# Side-chain changes in a minibinder against a Mucilaginibacter helix-turn-helix protein

The target is a helix-turn-helix domain-containing protein from Mucilaginibacter.

Target sequence: MAIEIITKDDLEAFRKTLLNDIQALLINNRPETKEWLRCADVRKLLKVSTATVQNLRMTGKLKSHKVGGIHFYRLADVESMISGKTL

Starting minibinder: GDLWTEYDLNDGTEYTQRYDYDESTNTLYQELFGEYMSVNYEDFKATIKILSDDEFIVYQPDLDDPNKIFVYLYEKVQ

Structure prediction before any mutation:
Amino acid sequence: MAIEIITKDDLEAFRKTLLNDIQALLINNRPETKEWLRCADVRKLLKVSTATVQNLRMTGKLKSHKVGGIHFYRLADVESMISGKTL
Amino acid sequence: GDLWTEYDLNDGTEYTQRYDYDESTNTLYQELFGEYMSVNYEDFKATIKILSDDEFIVYQPDLDDPNKIFVYLYEKVQ
Repeated sequence: MAIEIITKDDLEAFRKTLLNDIQALLINNRPETKEWLRCADVRKLLKVSTATVQNLRMTGKLKSHKVGGIHFYRLADVESMISGKTL
Repeated sequence: GDLWTEYDLNDGTEYTQRYDYDESTNTLYQELFGEYMSVNYEDFKATIKILSDDEFIVYQPDLDDPNKIFVYLYEKVQ
């Protein structure tokens, strides 16, 4: 009998990734912070609309990480676009 | 491309960018940070409605939510 559920393993995998990113920052003494941004944060930083963020994601110019139907973006990737580098 | 202000009619936000619309290919070119991104409106199932030389509307479906459409008004910056 199979029941479709959202497992604790899915949530734990996300939590492990986030914790590893935090630990890597501490161990490597990196000056930059690895933050996860939502679409609204990306819009404000890039000064673009929601549809433009969608277009950036779908054309491959901005990588997203989908969790629970929500897209998250790494700050470093967004900042690279601001600095004049394409992804 | 000329400067146009994009007004999001759903949430009232606005952003100004350089755009160039090619009617023959139904493609909008948007300049972002020294690079151009092209959006073919047929591929994104978007619709453009030209109101005047200085105004047009775009209806662009949310590709993650089939019940949602983005509606943008574009006004040319003089």

Every structure and binding effect described here is computed rather than measured.

## Design 1

Changing binder tyrosine 15 to leucine, leucine 32 to isoleucine and leucine 63 to tyrosine is predicted to impair binding. In the parent, here the starting minibinder, Tyr15 lies against target Lys47, Val48 and Ser49, Leu32 meets target Leu56, and Leu63 rests on target Gln54 and Met58. The new complex cannot be modelled reliably, so the cause is unclear.

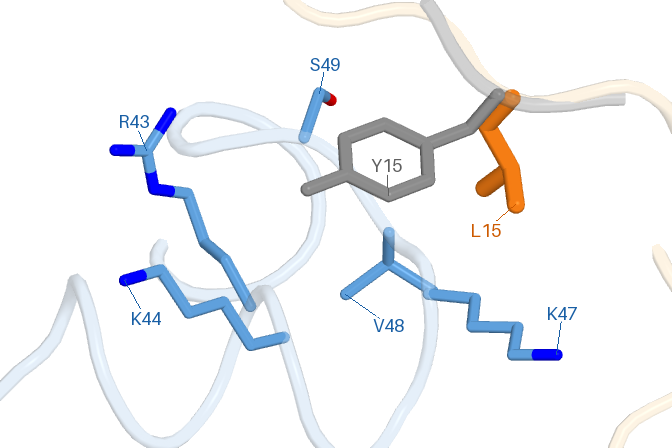
Tyrosine 15 to leucine, overlaid on the parent's pose near target Lys47, Val48 and Ser49, with the old side chain gray, the new one orange and target residues blue. These views use one predicted model apiece and draw its polar contacts as dashes; the text counts only contacts that most of the models share.

## Design 2

With glutamate 6 to lysine, aspartate 64 to arginine and phenylalanine 70 to leucine, the binder underperforms in silico. The parent's Glu6 hydrogen-bonds to target Ser49, Asp64 pairs with target Arg57, and Phe70 covers target Thr50. Putting arginine opposite Arg57 could turn attraction into repulsion, though no dependable structure emerges to show it.

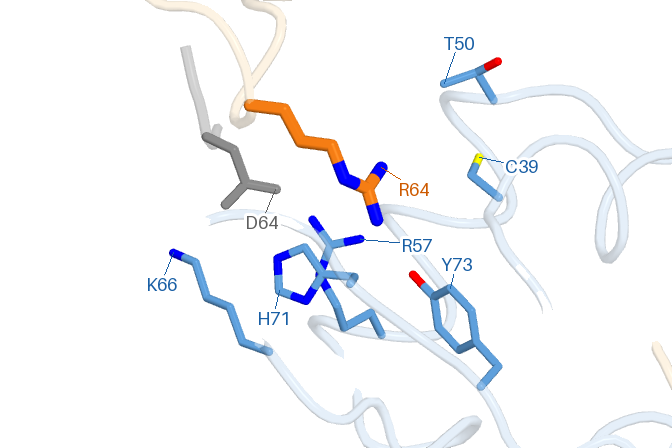
Aspartate 64 to arginine, overlaid on the parent's pose near target Arg57 and His71.

## Design 3

Glutamine 17 to asparagine, glutamine 30 to histidine, leucine 63 to proline and phenylalanine 70 to glutamate together come out behind in the prediction. The parent's Gln30 hydrogen-bonds to target Thr52, and its Leu63 backbone bonds to target Gln54. Proline has no backbone NH to donate, but the binder's placement is too uncertain to blame any one substitution.

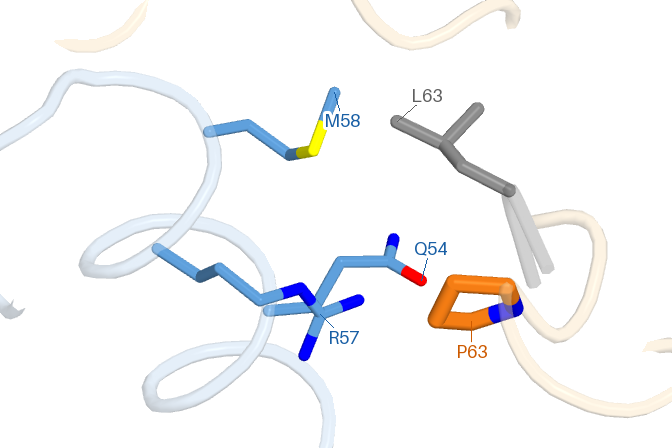
Leucine 63 to proline, overlaid on the parent's pose near target Gln54, Arg57 and Met58.

## Design 4

The substitutions glutamate 6 to methionine, aspartate 8 to asparagine, glutamine 60 to glutamate and phenylalanine 70 to aspartate are predicted to improve binding greatly. The binder settles into a different position. Where Gln60 bonded to target Asn55, Glu60 hydrogen-bonds to target Ser49 and the backbone of Thr50 and Ala51. Those residues lie at the start of a helix, where exposed NH groups generally welcome a carboxylate.

On the neighbouring binder strand, Asp70 replaces a nonpolar contact with target Thr50 by a hydrogen bond. Met6 trades its bond to target Ser49 for packing against Val48 and Ser49, while Asn8 only grazes target Arg43. The acidic pair is a plausible source of the gain, though it is not tested alone. This design becomes the parent.

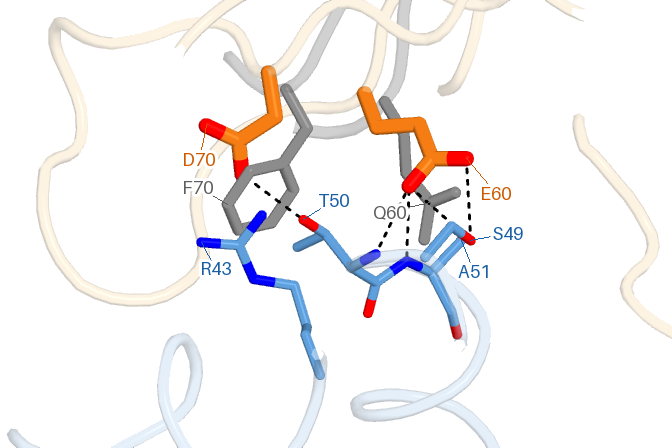
Glutamine 60 to glutamate and phenylalanine 70 to aspartate beside target Arg43, Ser49, Thr50 and Ala51, with the old binder overlaid on the new pose.

## Design 5

Returning methionine 6 to glutamate, with phenylalanine 33 to leucine and glutamate 35 to isoleucine, is predicted to impair binding. Glu6 gives up target Val48. Leu33, in a binder loop, still reaches target Met81 and Ile82 but loses Leu46, and Ile35 adds little. Binder Glu60 also loses its bond to target Ser49. These losses may outweigh new contacts elsewhere, including a salt bridge from binder Asp11 to target Arg43.

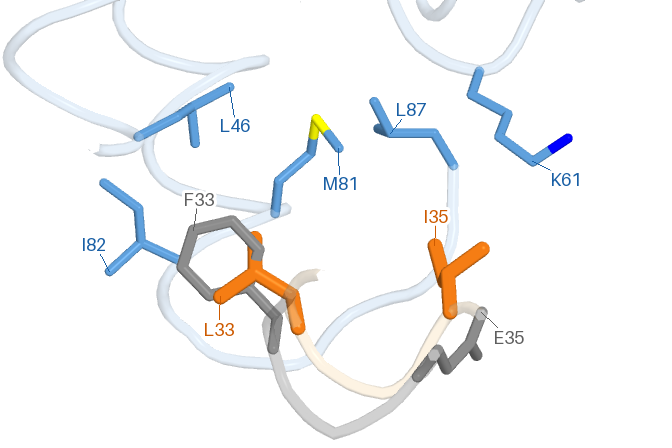
Phenylalanine 33 to leucine and glutamate 35 to isoleucine, with target Leu46, Lys61, Met81 and Ile82.

## Design 6

A design carrying glutamate 35 to isoleucine, glutamate 60 to phenylalanine and aspartate 70 to phenylalanine comes out far behind in the prediction. No trustworthy complex is found. Phenyl rings cannot replace the hydrogen bonds that Glu60 and Asp70 make to target Ser49, Thr50 and Ala51, which probably accounts for much of the drop.

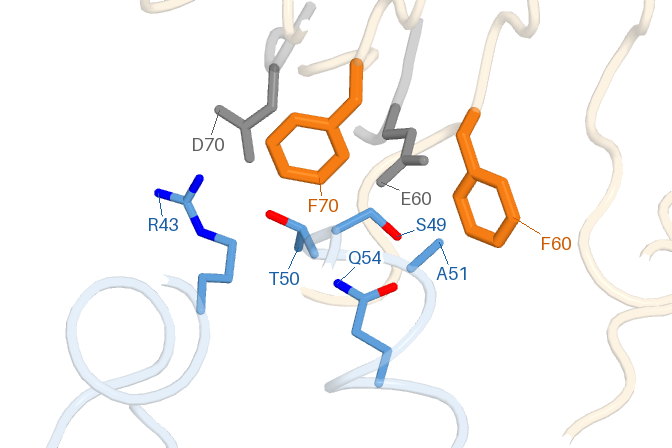
Glutamate 60 and aspartate 70, each changed to phenylalanine, near target Ser49, Thr50 and Ala51.

## Design 7

Aspartate 11 to glutamate, phenylalanine 44 to methionine and leucine 63 to arginine are together predicted to impair binding severely. In the parent's loops, Phe44 lies across target Ala51, Gln54 and Asn55, and Leu63 nestles among target Cys39, Thr50, Val53 and Gln54. Losing the flat ring or placing a charge in that niche could be costly, but the modelled arrangement is too doubtful to tell.

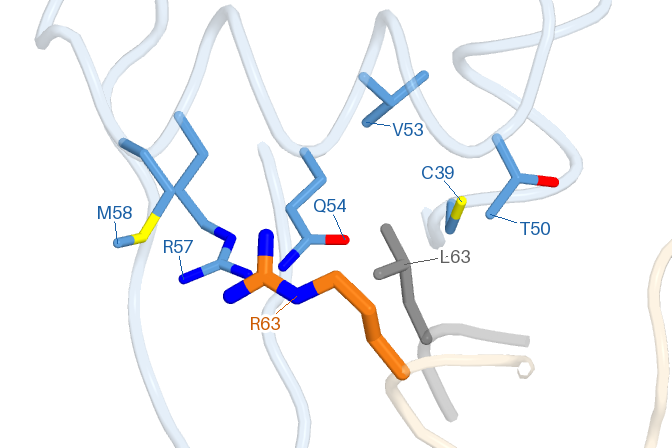
Leucine 63 to arginine, overlaid on the parent's pose near target Cys39, Thr50, Val53 and Gln54.

## Design 8

Combining tyrosine 19 to lysine, methionine 37 to isoleucine, phenylalanine 44 to glutamine and leucine 63 to lysine, the binder underperforms badly in silico. The parent's Met37 touches target Leu56 and Lys61, while Tyr19 has no lasting contact. This complex is also unresolved. As in design 7, position 44 loses its ring and position 63 gains a positive charge, so the two effects cannot be separated.

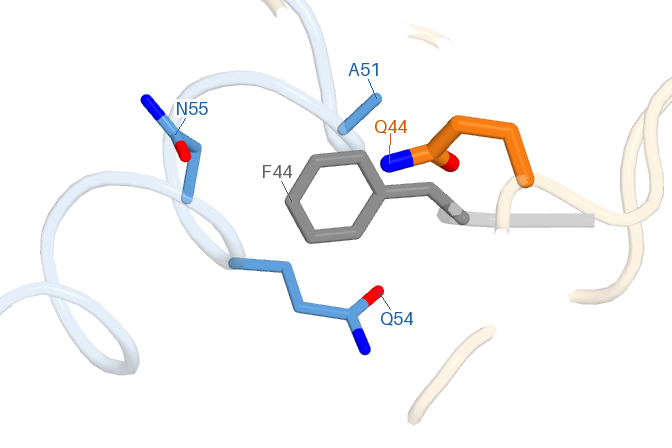
Phenylalanine 44 to glutamine, overlaid on the parent's pose near target Ala51, Gln54 and Asn55.

## Design 9

Valine 39 to leucine with leucine 63 to proline comes out ahead in the prediction. Leu39, on a binder strand, keeps target Ala51 and Thr52 but loses Asn55, and Pro63 retains only target Gln54. Elsewhere, binder Leu32, Met37 and Phe44 gain packing with target Leu56, Thr52 and Met58, respectively. The benefit may come from better seating along this target helix, perhaps helped by a stiffer loop. Proline 63 also appeared in design 3, with other companions and a different parent. Both substitutions are carried forward.

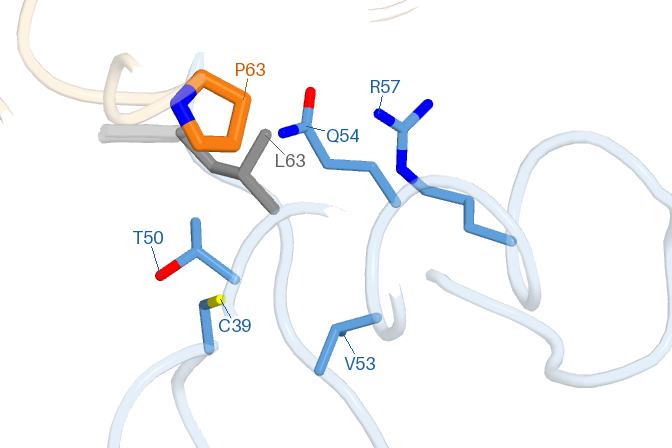
Leucine 63 to proline, with target Cys39, Thr50, Val53 and Gln54.

## Design 10

Methionine 6 to phenylalanine, glutamine 30 to serine and leucine 39 to tyrosine leave the design far behind in the prediction. Phe6 keeps the same partners, and Tyr39 adds hydrogen bonds to target Ser49 and Thr52. However, the short Ser30 loses its bond to Thr52, and binder Met37 slips off that residue too. The tyrosine ring may disturb the fit there despite its new bonds.

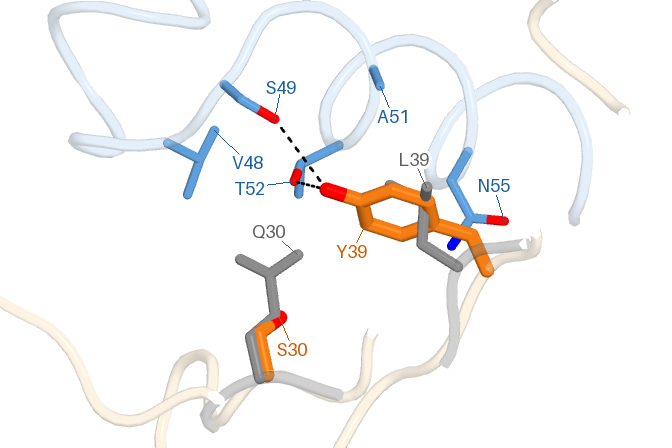
Leucine 39 to tyrosine and glutamine 30 to serine, with target Ser49, Ala51, Thr52 and Asn55.

## Design 11

Substituting asparagine 8 to leucine, glutamate 35 to aspartate, serine 38 to threonine and tyrosine 72 to tryptophan is predicted to impair binding sharply. Position 8 stays peripheral, and Asp35 preserves a salt bridge to target Lys61. Trp72 packs against target Arg43 and Ser49 but, lacking the tyrosine hydroxyl, drops the hydrogen bonds to Arg43 and Thr50. Thr38 loses the backbone bond to target Asn55, and binder Asp64 leaves target Ile70 and His71. The missing polar contacts are the likeliest cost.

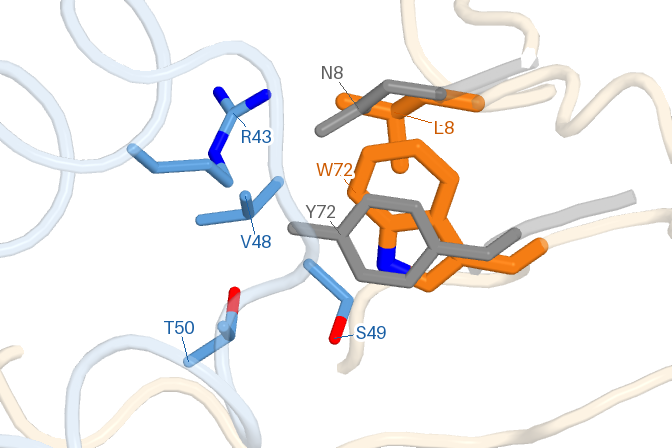
Tyrosine 72 to tryptophan and asparagine 8 to leucine, with target Arg43, Ser49 and Thr50.

## Design 12

Phenylalanine 33 to tryptophan, paired with glutamate 60 to aspartate, underperforms in silico. Trp33 holds target Leu46, Met81 and Ile82 but loses Leu87. Asp60 keeps the bond to the target's Ala51 backbone and loses those to Ser49 and the Thr50 backbone, suggesting that reach matters as well as charge. Binder packing against target Thr52 and Leu56 also thins.

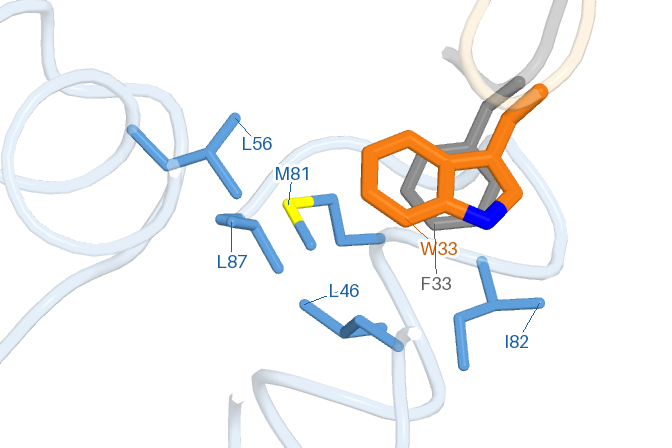
Phenylalanine 33 to tryptophan, with target Leu46, Met81, Ile82 and Leu87.

## Design 13

With glutamine 17 to threonine, leucine 39 to phenylalanine, phenylalanine 44 to isoleucine and aspartate 64 to tyrosine, the binder comes out far behind in the prediction. The parent's Gln17 and Asp64 bond to the target backbone at Lys47 and His71, respectively, while Leu39 and Phe44 flank target Ala51. Reshaping that nonpolar pair may spoil the fit, but there is no reliable model to check.

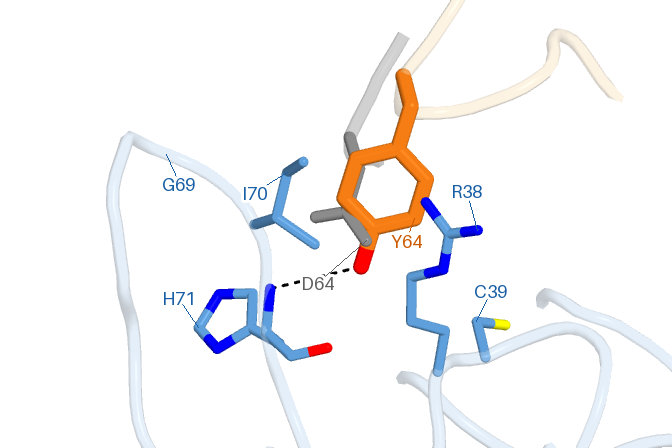
Aspartate 64 to tyrosine, near target Arg38, Ile70 and His71.

## Design 14

Changing both leucine 39 and tyrosine 72 to glutamine is predicted to impair binding greatly. Gln39 stays against target Ala51 and exchanges packing on Thr52 for a hydrogen bond. Gln72 merely brushes target Ser49 and Thr50, losing the tyrosine's hydrogen bonds, and binder Met6, Leu32 and Phe33 each shed a nonpolar contact. Alongside design 11, this suggests that position 72 needs both the ring's reach and its hydroxyl.

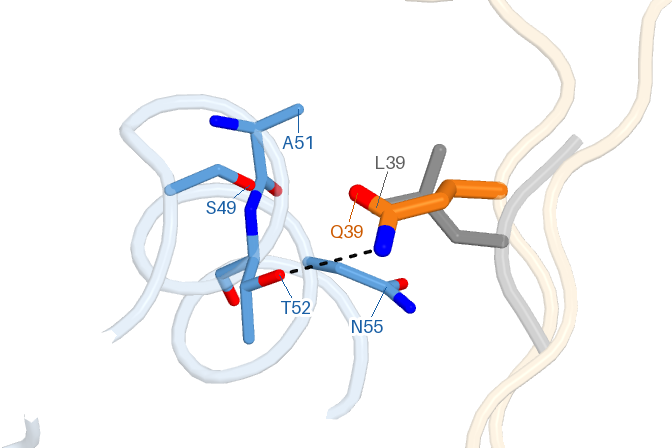
Leucine 39 to glutamine, with target Ser49, Ala51, Thr52 and Asn55.

## Design 15

Glutamine 30 to histidine, serine 38 to lysine and aspartate 43 to isoleucine yield a design that outperforms the parent in silico. His30 keeps the hydrogen bond to target Thr52 and adds packing against it. Lys38 preserves the backbone bond to target Asn55, and Ile43 makes faint contact with target Met58. Binder Glu60 gains packing on target Thr50, while Gln17 loses its bond to target Lys47. The histidine ring may help in this pose, although it came out behind among the substitutions of design 3. This design becomes the parent.

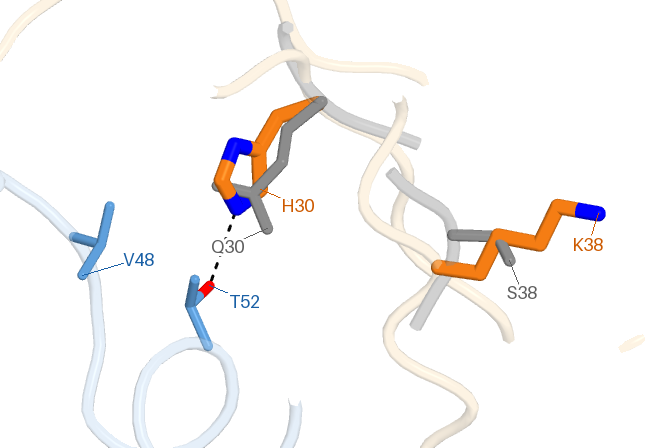
Glutamine 30 to histidine and serine 38 to lysine, with target Val48 and Thr52.

## Design 16

Aspartate 11 to tryptophan with proline 63 to glutamine underperforms by a wide margin in silico. Trp11 spreads over target Ala40, Arg43 and Lys44 but forfeits the salt bridge to Arg43. Gln63 touches target Cys39 instead of Gln54, the binder moves, and its Asp64 loses the bond to the target's His71 backbone. The added surface apparently cannot make up for these changes.

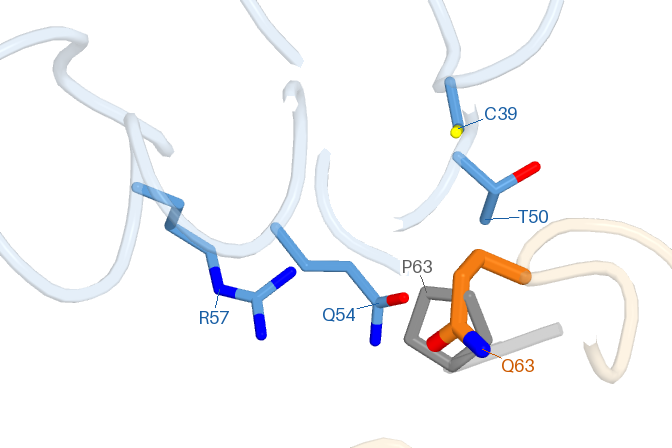
Proline 63 to glutamine, with target Cys39, Thr50, Gln54 and Arg57.

## Design 17

Together, glutamate 60 to alanine and proline 61 to arginine are predicted to impair binding heavily. The binder can no longer be placed with any certainty. Pro61 had only slight contact with the target, whereas alanine removes the carboxylate that grips target Ser49, Thr50 and Ala51. That is the likelier cause, though arginine may also alter the binder's strand.

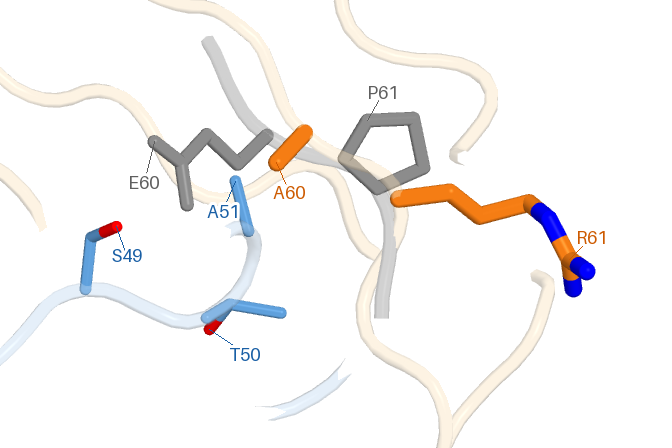
Glutamate 60 to alanine and proline 61 to arginine, near target Ser49, Thr50 and Ala51.

## Design 18

Aspartate 11 to tyrosine, glutamate 35 to aspartate, methionine 37 to leucine and glutamate 60 to leucine come out far behind in the prediction. The complex is again ill-defined. Tyr11 cannot form the salt bridge to target Arg43, and Leu37 reshapes a contact with target Thr52. Leu60 offers nothing to accept hydrogen bonds from the helix start, a feature shared with designs 6 and 17.

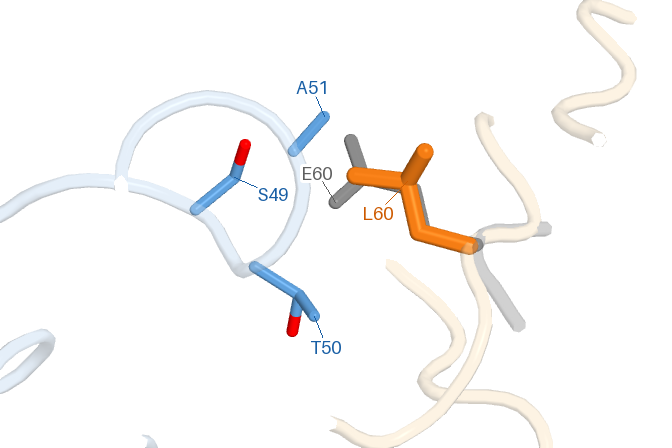
Glutamate 60 to leucine, overlaid on the parent's pose near target Ser49, Thr50 and Ala51.

## What the predictions favor

Design 15, which accumulates the substitutions of designs 4, 9 and 15, is the best overall. It has a confidently modelled interface and is predicted to bind far better than the starting minibinder.

Final sequence: GDLWTMYNLNDGTEYTQRYDYDESTNTLYHELFGEYMKLNYEIFKATIKILSDDEFIVYEPDPDDPNKIDVYLYEKVQ

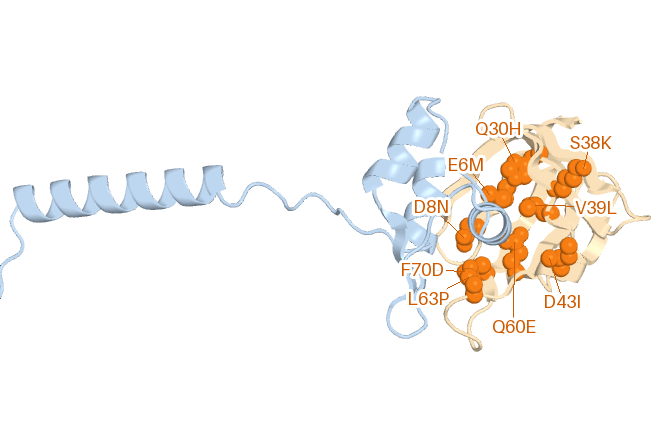
The final complex, with the target pale blue, the binder pale orange and side chains that differ from the start as orange spheres.

Because substitutions always come in groups, the preferences at single positions are inferences. The predictions most consistently favor polar partners for the helix start at target Ser49, Thr50 and Ala51. Binder position 60 suits glutamate, with both the charge and the length to bond there. Binder Asp70 and Tyr72 complete the network, each engaging target Arg43 and Thr50.

Along that helix, the predictions favor leucine at binder position 39 against target Ala51, Thr52 and Asn55, histidine at 30 against Thr52, phenylalanine at 44 reaching Met58, and proline at 63 beside Gln54. Nonpolar binder residues cover the flank: Met6 and Leu32 meet target Val48, and Phe33 meets target Leu46, Met81 and Ile82. At the edges, acidic binder residues 11 and 35 pair with target Arg43 and Lys61, and Asp64 bonds to the target's His71 backbone.

The predictions disfavor designs that shorten or neutralize binder Glu60, replace Tyr72 or Phe44, put an aromatic ring at 39 or 11, or bring positive charge to 63 or 64. Extra contacts do not appear to pay when they come at the expense of the hydrogen bonds and close fit around this target helix.